User: The target is a toxin from Alteromonadales, possibly one domain of it, and the binder is a nanobody. Every structure below, and every gain, loss or tie in binding, is a computational estimate, not a measurement. Residues are numbered sequentially along each chain.
Target sequence: MSEYTLSNRAVDDLTRIYQYTVADFGIEQADAYLNGMQECFNLLASKPKIANNVTDIRAGYLRYLYRKHSIFFKVRTKDIFIVRVLHQQMKYELHLTS
Starting nanobody: QVQLQESGGGLVQAGGSLRLSCAASRSNVTFPRMNWYRQPPGMQRELVATIDILGTTDYADSVKGRFTISRDRARNTVYLQMNSLKPEDTGVYYCNAEDKDYDSGVGYEYWGQGTQVTVSS

Predicted structure:
């Protein structure tokens, strides 16, 4: 069984994404966005190789673009570990240092 | 300032059900994690159930299969459906919301005043 685990920072990232999506687009679209993101986490857990390697920024990290946000994660023995979920226009090398 | 208010407690016979609710004073605030704790008489407060922003839940072994935590993200409300209640479920039930940066340890934690649940045999 393929599983994902969210870091505390990724949980915070998703919370902020939800909040501003509600503000800009309403509750229904914000819920749909988070549901789609969760489906994407499940896909990445089962098929992590569809993501791009970002070794030039941080060894062992993978990146996958879901709509306006990049999902950064690592593959572990029994799951994938979602490190951050950052807006695609951010300088993500500055946000991956821990 | 955010305040949490629990409701739905009361007296119920063993085998019965109760539904607890917890509402935040500001409906426009969304928390990454919300929790239910309980304090049985004369005992330490213990975690009962937790739910995160994606709806992922976890439960204490003593309530697994009988209790269900859920949340309404837009209304900043968390619920605890308690079925098949036992006398050992008696205690004060507290709502808790966390917004703490794991790495720095800086953040906020909010507690409600509690609601009494009494399960008679």
């Amino acid at each position: 069984m393929s599983e994902y685990t969210l870091s505390n920072r990724a949980v915070d990232d998703l919370t902020r994404i939800y909040q501003y999506t509600v503000a800009d687009f309403g509750i229904e679209q914000a819920d749909a966005y988070l549901n789609g993101m969760q489906e994407c986490f499940n896909l990445l857990a089962s098929k992590p190789k569809i993501a791009n390697n970002v070794t030039d920024i941080r060894a062992g990290y993978l990146r996958y673009l879901y709509r306006k946000h990049s999902i950064f994660f690592k593959v572990r023995t029994k799951d994938i570990f979602i490190v951050r979920v950052l807006h695609q226009q951010m300088k993500y090398e500055l946000h991956l240092t821990s | 300032q955010v305040q949490l208010q629990e409701s739905g407690g009361g007296l119920v016979q063993a085998g019965g059900s109760l539904r607890l609710s917890c509402a935040a004073s500001r409906s426009n605030v969304t928390f990454p994690r919300m929790n239910w704790y309980r304090q049985p008489p004369g005992m330490q407060r213990e975690l009962v159930a937790t739910i995160d922003i994606l709806g992922t839940t976890d439960y204490a072994d003593s309530v697994k299969g009988r209790f269900t935590i859920s949340r309404d993200r837009a209304r900043n409300t968390v619920y605890l459906q308690m079925n098949s209640l036992k006398p050992e479920d008696t205690g004060v039930y507290y709502c808790n919301a966390e917004d703490k940066d794991y790495d720095s340890g800086v953040g906020y934690e909010y507690w409600g005043q509690g609601t009494q649940v009494t399960v008679s045999s």
For step 1, would a variant carrying L54H and T56H bind the target less well than the starting design?

Model: Yes, much less well, by prediction, so the starting design is kept. Its L54, in CDR2, packs into a greasy patch of the target formed by Y4, L6, L14, L34 and F41. T56, also in CDR2, only grazes the target's Q38. With both histidines in place, the model can't settle on a reliable placement for either. Histidine is more polar than leucine, so it probably suits that patch poorly, but the mutations came together and the blame can't be divided.

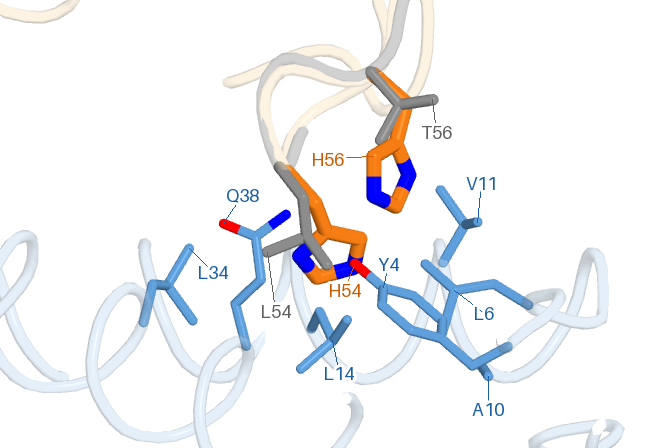
L54H and T56H laid onto the earlier design's pose, with old side chains gray, new ones orange, and target residues including Y4, L6, L14, L34 and Q38 blue. Throughout, dashed lines are the polar contacts of just the one model drawn; the text follows the consensus of the predictions, so the two can differ.

User: Step 2 goes back to the starting design. True or false: L54M with Y102F makes it a weaker binder?

Model: False; it is predicted to become a clearly stronger binder, and both mutations are carried forward. M54 keeps L54's packing on the target's L6, L14, L34 and F41, gives up Y4, and adds M37 and Q38. Its backbone also hydrogen-bonds to Q38. In CDR3, Y102 packed on the target's N8, while F102 packs on R9. The binder's D103 loses its salt bridge with R9, so the gain comes despite a lost charge pair. Methionine's long, flexible, nonpolar side chain probably suits the greasy patch, though F102's share is unknown.

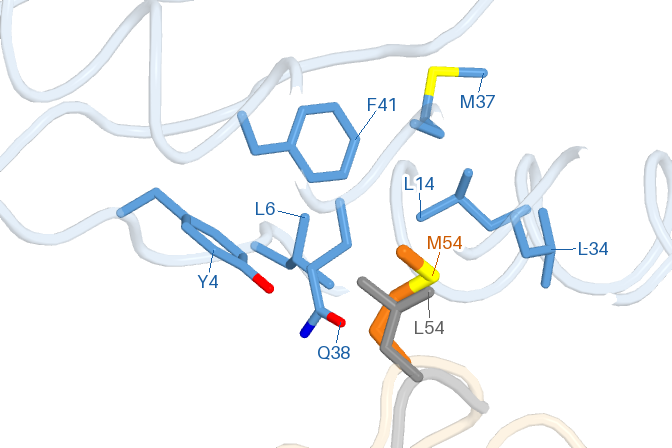
L54M beside the target's Y4, L6, L14, L34, M37, Q38 and F41.

User: Step 3: what would you expect if F31Y and K100L were applied to the best design so far?

Model: Expect weaker binding; the predicted loss is plain but not drastic, and the best design so far stays as it was. F31, in CDR1, lightly touches the target's T15, and Y31 does the same. K100, in CDR3, sits lightly against D12, and so does L100. F102 even gains packing on N8. The contacts therefore don't account for the loss. One possibility is that leucine gives up lysine's positive charge beside the acidic D12.

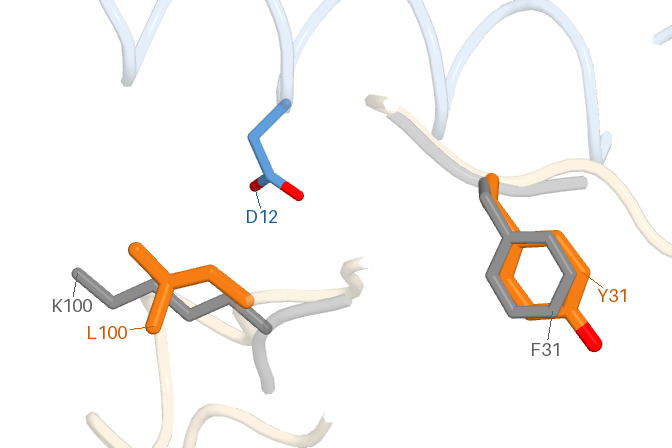
K100L and F31Y, with the target's D12.

User: Step 4: predict the consequence of I53T plus F102Y for target engagement.

Model: Probably far weaker engagement, so neither mutation is kept. I53, in CDR2, makes light contact with the target's V11, L14, T15 and L34, and F102 packs on R9. In the variant, neither new side chain has a position the model trusts. Threonine is smaller and more polar than isoleucine, which may weaken the fit against V11, L14 and L34. Still, F102Y changed at the same time, and this step can't separate the two.

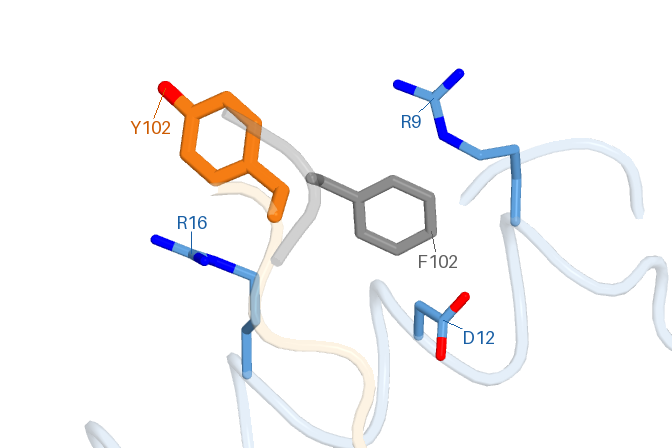
F102Y laid onto the earlier design's pose, near the target's R9, D12 and R16.

User: Step 5: relative to the best design so far, would P32F with F102Y be expected to raise or lower binding?

Model: Lower it, most likely by a large margin, so the best design so far stands. P32, in CDR1, packs on the target's T15. Once it becomes phenylalanine, and F102 becomes tyrosine, the predicted contacts at both positions are no longer dependable. Phenylalanine is much bulkier than proline and may not fit in the same space. As in step 4, F102Y is a companion whose own effect remains open.

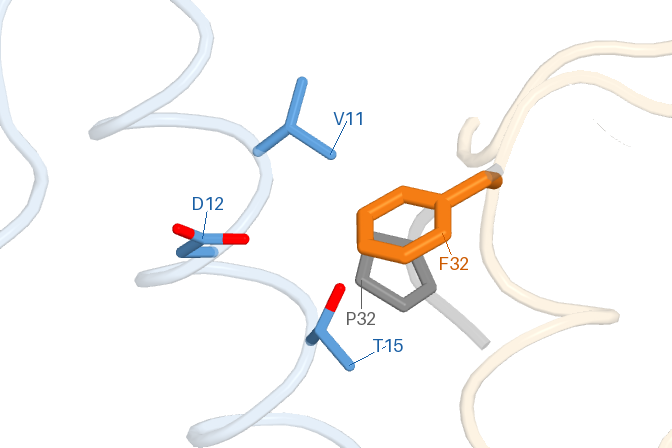
P32F, with the target's V11, D12 and T15.

User: Step 6: what happens to affinity for the target when T30V and M54L are introduced?

Model: Predicted affinity falls sharply, and both mutations are dropped. T30, in CDR1, packs on the target's Y18, and its backbone hydrogen-bonds to Q19. M54 fills the greasy patch. Both new residues lose any confident placement. Leucine did sit at 54 in the starting design with a credible set of contacts, so it isn't inherently incompatible there. That makes T30V a suspect, since valine replaces threonine's hydroxyl with a nonpolar group, but the pair was never split.

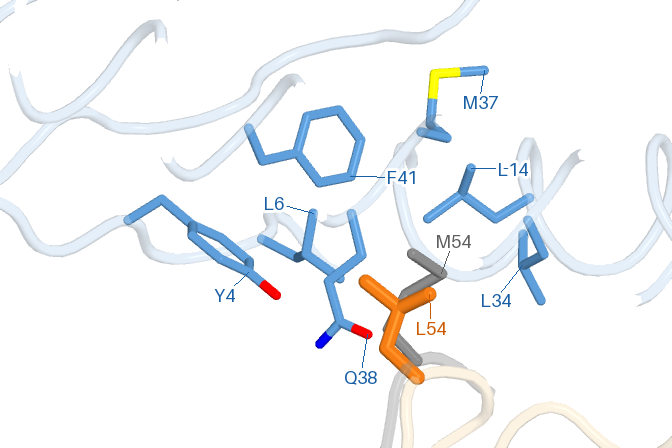
M54L, with the target's Y4, L6, L14, L34, M37, Q38 and F41.

User: Step 7: would the P32V and I53L variant bind less well than the best design so far?

Model: Yes, far less well, according to the model, so P32 and I53 stay. P32 packs on the target's T15, and I53 lies lightly against V11, L14, T15 and L34. Neither V32 nor L53 can be placed with confidence. All four side chains are nonpolar, so a change in polarity can't be the explanation. Side-chain shape may matter here, but which position matters more is unresolved.

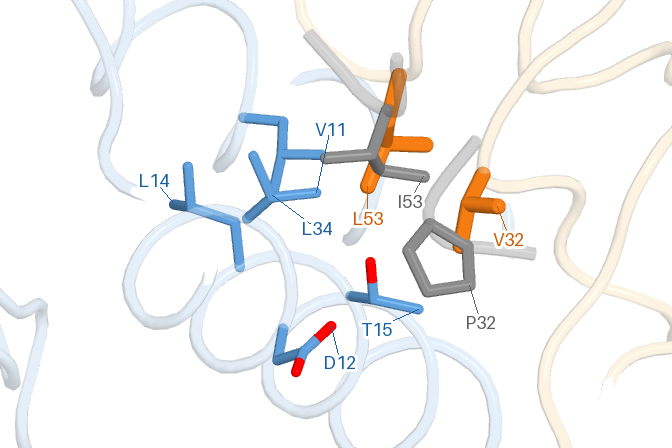
I53L and P32V, with the target's V11, D12, L14, T15 and L34.

User: Step 8: true or false, F31E together with K100T makes a weaker binder?

Model: True; it is predicted to become much weaker, and the best design so far doesn't change. F31 touches the target's T15 lightly, and K100 does the same with D12. Those modest contacts can't be reliably traced in the variant. Together the mutations remove a positive charge beside the acidic D12 and add a negative one in CDR1, which could be unfavorable. Step 3 also altered both positions, without adding a negative charge, and its predicted loss was smaller.

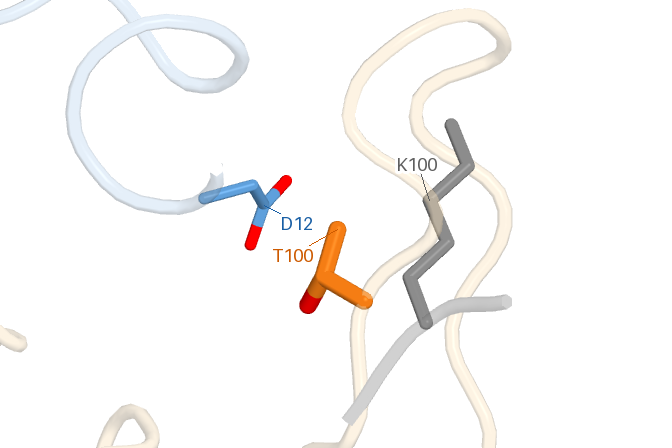
K100T laid onto the earlier design's pose, beside the target's D12.

User: Step 9: what would you expect from T30S and P32D in the best design so far?

Model: Expect much weaker binding, likely, with neither mutation retained. T30 packs on the target's Y18 and hydrogen-bonds to Q19 through its backbone, while P32 packs on T15. The model offers no trustworthy location for S30 or D32. Serine is a mild change that keeps a hydroxyl; aspartate puts a charge where a nonpolar proline was. The second looks more disruptive, though that is an inference, not something the step isolates.

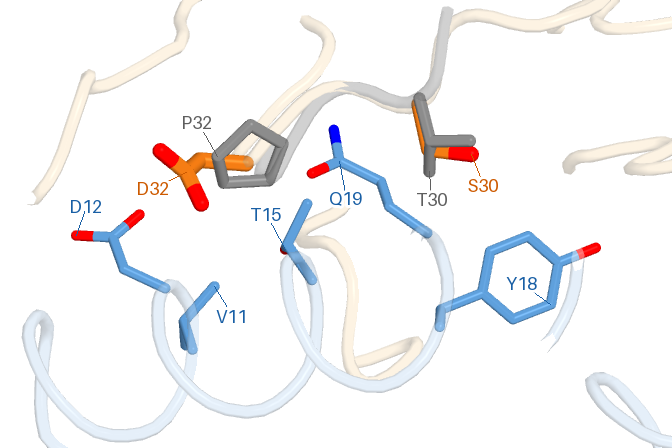
T30S and P32D laid onto the earlier design's pose, with the target's V11, D12, T15, Y18 and Q19.

User: Step 10: predict the consequence of F31H plus M54Q for target engagement.

Model: Probably much weaker engagement, so F31 and M54 remain. F31 has only its light touch on the target's T15, whereas M54 packs on L6, L14, L34, M37, Q38 and F41. Neither replacement gets a dependable position. Glutamine is polar where methionine is not, so it is probably less at home among L6, L14, L34 and F41. F31H may contribute as well.

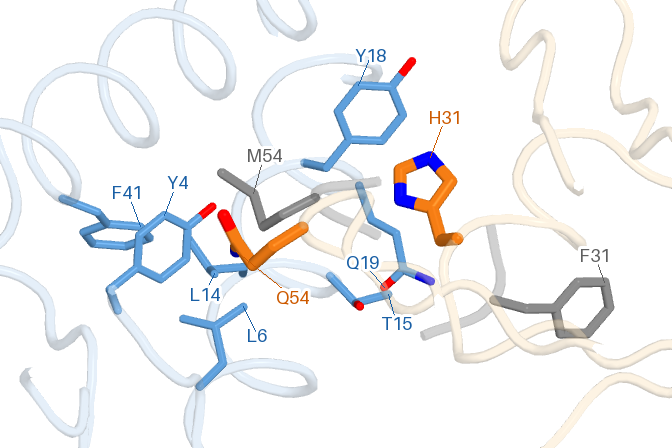
M54Q and F31H laid onto the earlier design's pose, with target residues including L6, L14, T15, Y18 and F41.

User: Step 11: would P32Y with I53P be expected to raise or lower binding?

Model: Lower it, most likely by a lot; the best design so far is unchanged. P32's packing on the target's T15 and I53's light contacts with V11, L14, T15 and L34 both give way to uncertain placements. Tyrosine is far larger than proline, and proline is smaller and more rigid than isoleucine, so either swap could spoil the local fit. The step doesn't show which one does.

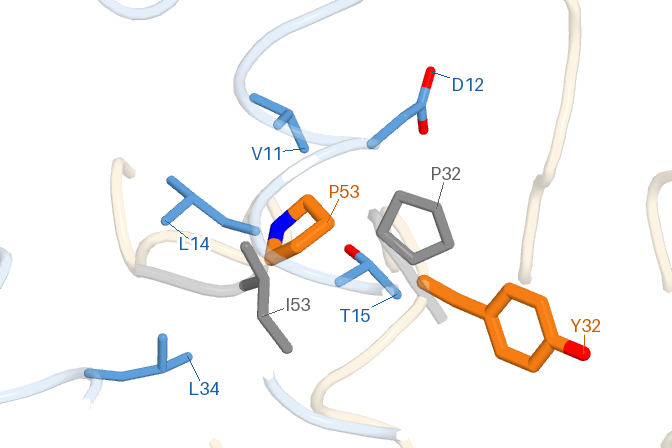
P32Y and I53P laid onto the earlier design's pose, with the target's V11, D12, L14, T15 and L34.

User: Step 12: what happens to affinity when T56N and D99R are introduced?

Model: Predicted affinity rises by a large margin, and both mutations are carried forward. T56 barely meets the target's Y4, whereas N56 packs on it and forms a hydrogen bond. Asparagine's polar amide probably helps at this spot. D99, in CDR3, has no steady target contact, and neither does R99. Elsewhere, T30 gains packing on T15 and Q19 but loses its backbone hydrogen bond to Q19, and F102 adds packing on T15. N56 has the visible new contact, but a contribution from R99 can't be excluded.

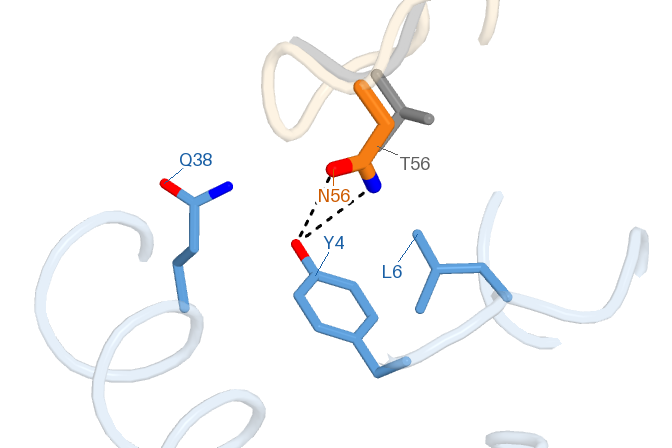
T56N, with the target's Y4, L6 and Q38.

User: Step 13: would M54H and F102L leave the variant binding less well than this new best design?

Model: Yes, far less well, by prediction, so both are discarded. M54 still occupies the greasy patch, and F102 now packs on the target's D12, T15 and R16. Confidence in both positions disappears after the change. Histidine is again a polar replacement in a largely nonpolar setting, as in step 1, and probably a poor match. F102L also removes an aromatic ring, so the loss can't be assigned to one mutation.

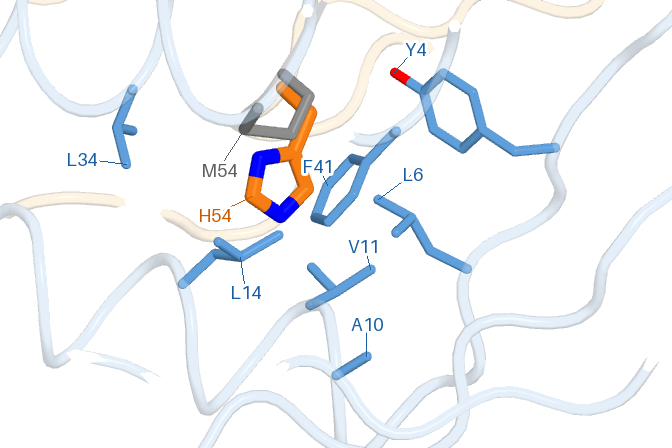
M54H laid onto the earlier design's pose, with target residues including Y4, L6, L14, L34 and F41.

User: Step 14: true or false, T57P with V106R makes a weaker binder?

Model: False; it is predicted to become a clearly stronger one, and both mutations are carried forward. T57 is in CDR2 and V106 in CDR3, and neither makes steady contact with the target before or after the change. The one new contact is elsewhere: the binder's D52 now packs on the target's V11. That is too little to explain the gain, and nothing shows which mutation matters.

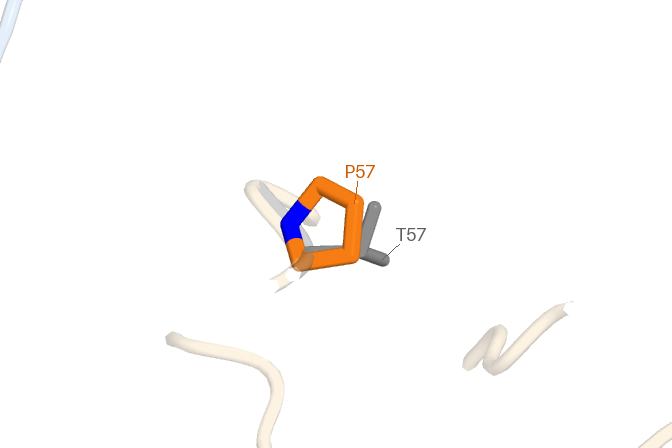
T57P, with no target residue close enough to be drawn.

User: Step 15: what would you expect if P32I and F102V were applied to that design?

Model: Expect much weaker binding, likely, so P32 and F102 stay. This time the contacts can be followed. I32 packs on the target's V11 instead of T15. V102 keeps D12, T15 and R16, loses Q19, and gains a backbone hydrogen bond to R16. K100 also gains packing on D12. Against that, T30 loses Q19, R33 loses its hydrogen bond to N8, and D52 loses V11. Valine's smaller, non-aromatic side chain may hold this surface less well, but P32I could equally be responsible.

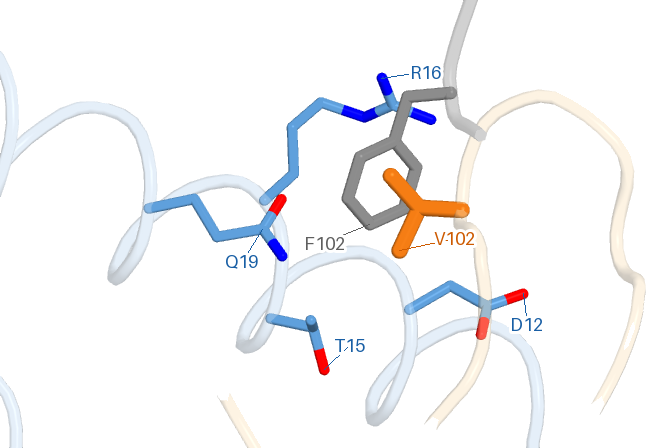
F102V, with the target's D12, T15, R16 and Q19.

User: Step 16: predict the consequence of V29I plus F102Y for target engagement.

Model: Probably no real change, so the best design so far is kept. V29, in CDR1, has no steady target contact, and I29 has none either. F102 packs on the target's D12, T15, R16 and Q19; Y102 packs on D12 and R16 and adds a hydrogen bond to D12. The polar gain may roughly offset the lost packing. This also suggests that F102Y wasn't the main problem in steps 4 and 5, although the surrounding design was different then.

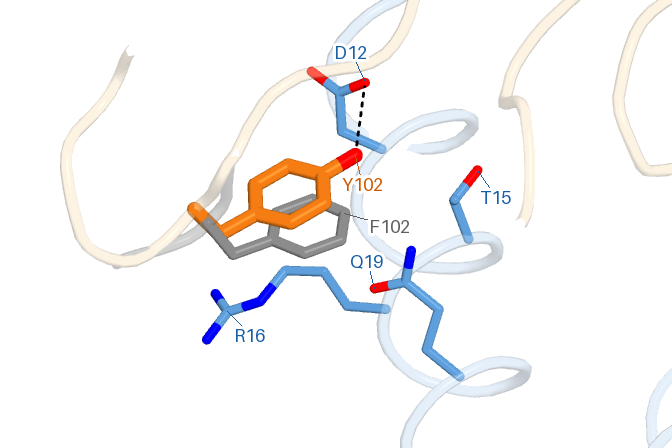
F102Y, with the target's D12, T15, R16 and Q19.

User: Which design ends up best, and what does this target want from a binder?

Model: The step 14 design is the best, predicted to bind far better than the start. It carries L54M, T56N, T57P, D99R, Y102F and V106R.
Final nanobody: QVQLQESGGGLVQAGGSLRLSCAASRSNVTFPRMNWYRQPPGMQRELVATIDIMGNPDYADSVKGRFTISRDRARNTVYLQMNSLKPEDTGVYYCNAERKDFDSGRGYEYWGQGTQVTVSS

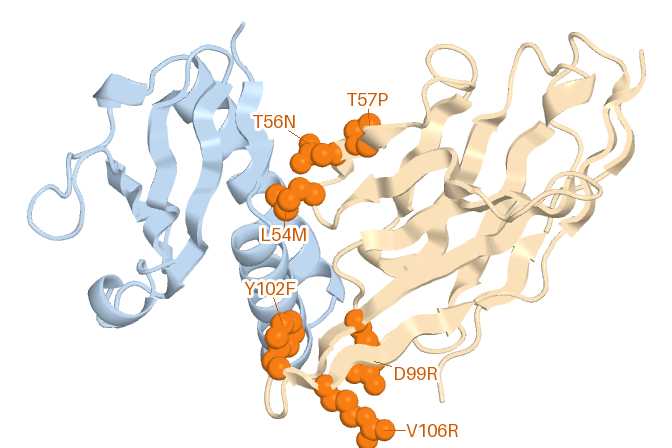
The whole final complex, with the target pale blue, the binder pale orange, and the side chains that differ from the start shown as orange spheres.

User: Which positions carry that interface, and what should a designer avoid?

Model: The predictions favor a long, flexible, nonpolar side chain at 54, facing the target's L6, L14, L34, M37 and F41. Methionine serves there, and leucine worked in the start. Histidine and glutamine appeared only in losing variants, always with a partner mutation.

Beside it, the predictions favor isoleucine at 53 and asparagine at 56, where it can engage Y4. In CDR1, they favor keeping P32 against T15: phenylalanine, valine, aspartate, tyrosine and isoleucine all came with large losses, though never alone. T30 is also best left in place, since valine and serine appeared only in losing pairs.

At 102, an aromatic residue looks best. Phenylalanine and tyrosine come out about equal in the final setting, while leucine and valine appeared only in losing pairs. Keeping K100 near the acidic D12 also seems prudent.

R33 and R73 were never varied, but their contacts argue for keeping them. R33 hydrogen-bonds to N8, and R73 pairs with the acidic D31 while also reaching Y18, L34 and N35.

Above all, avoid polar replacements in the greasy patch and casual changes at P32. And stay modest about the gains at 57, 99 and 106: those residues don't steadily touch the target, so the contacts can't say why the designs carrying them score as stronger.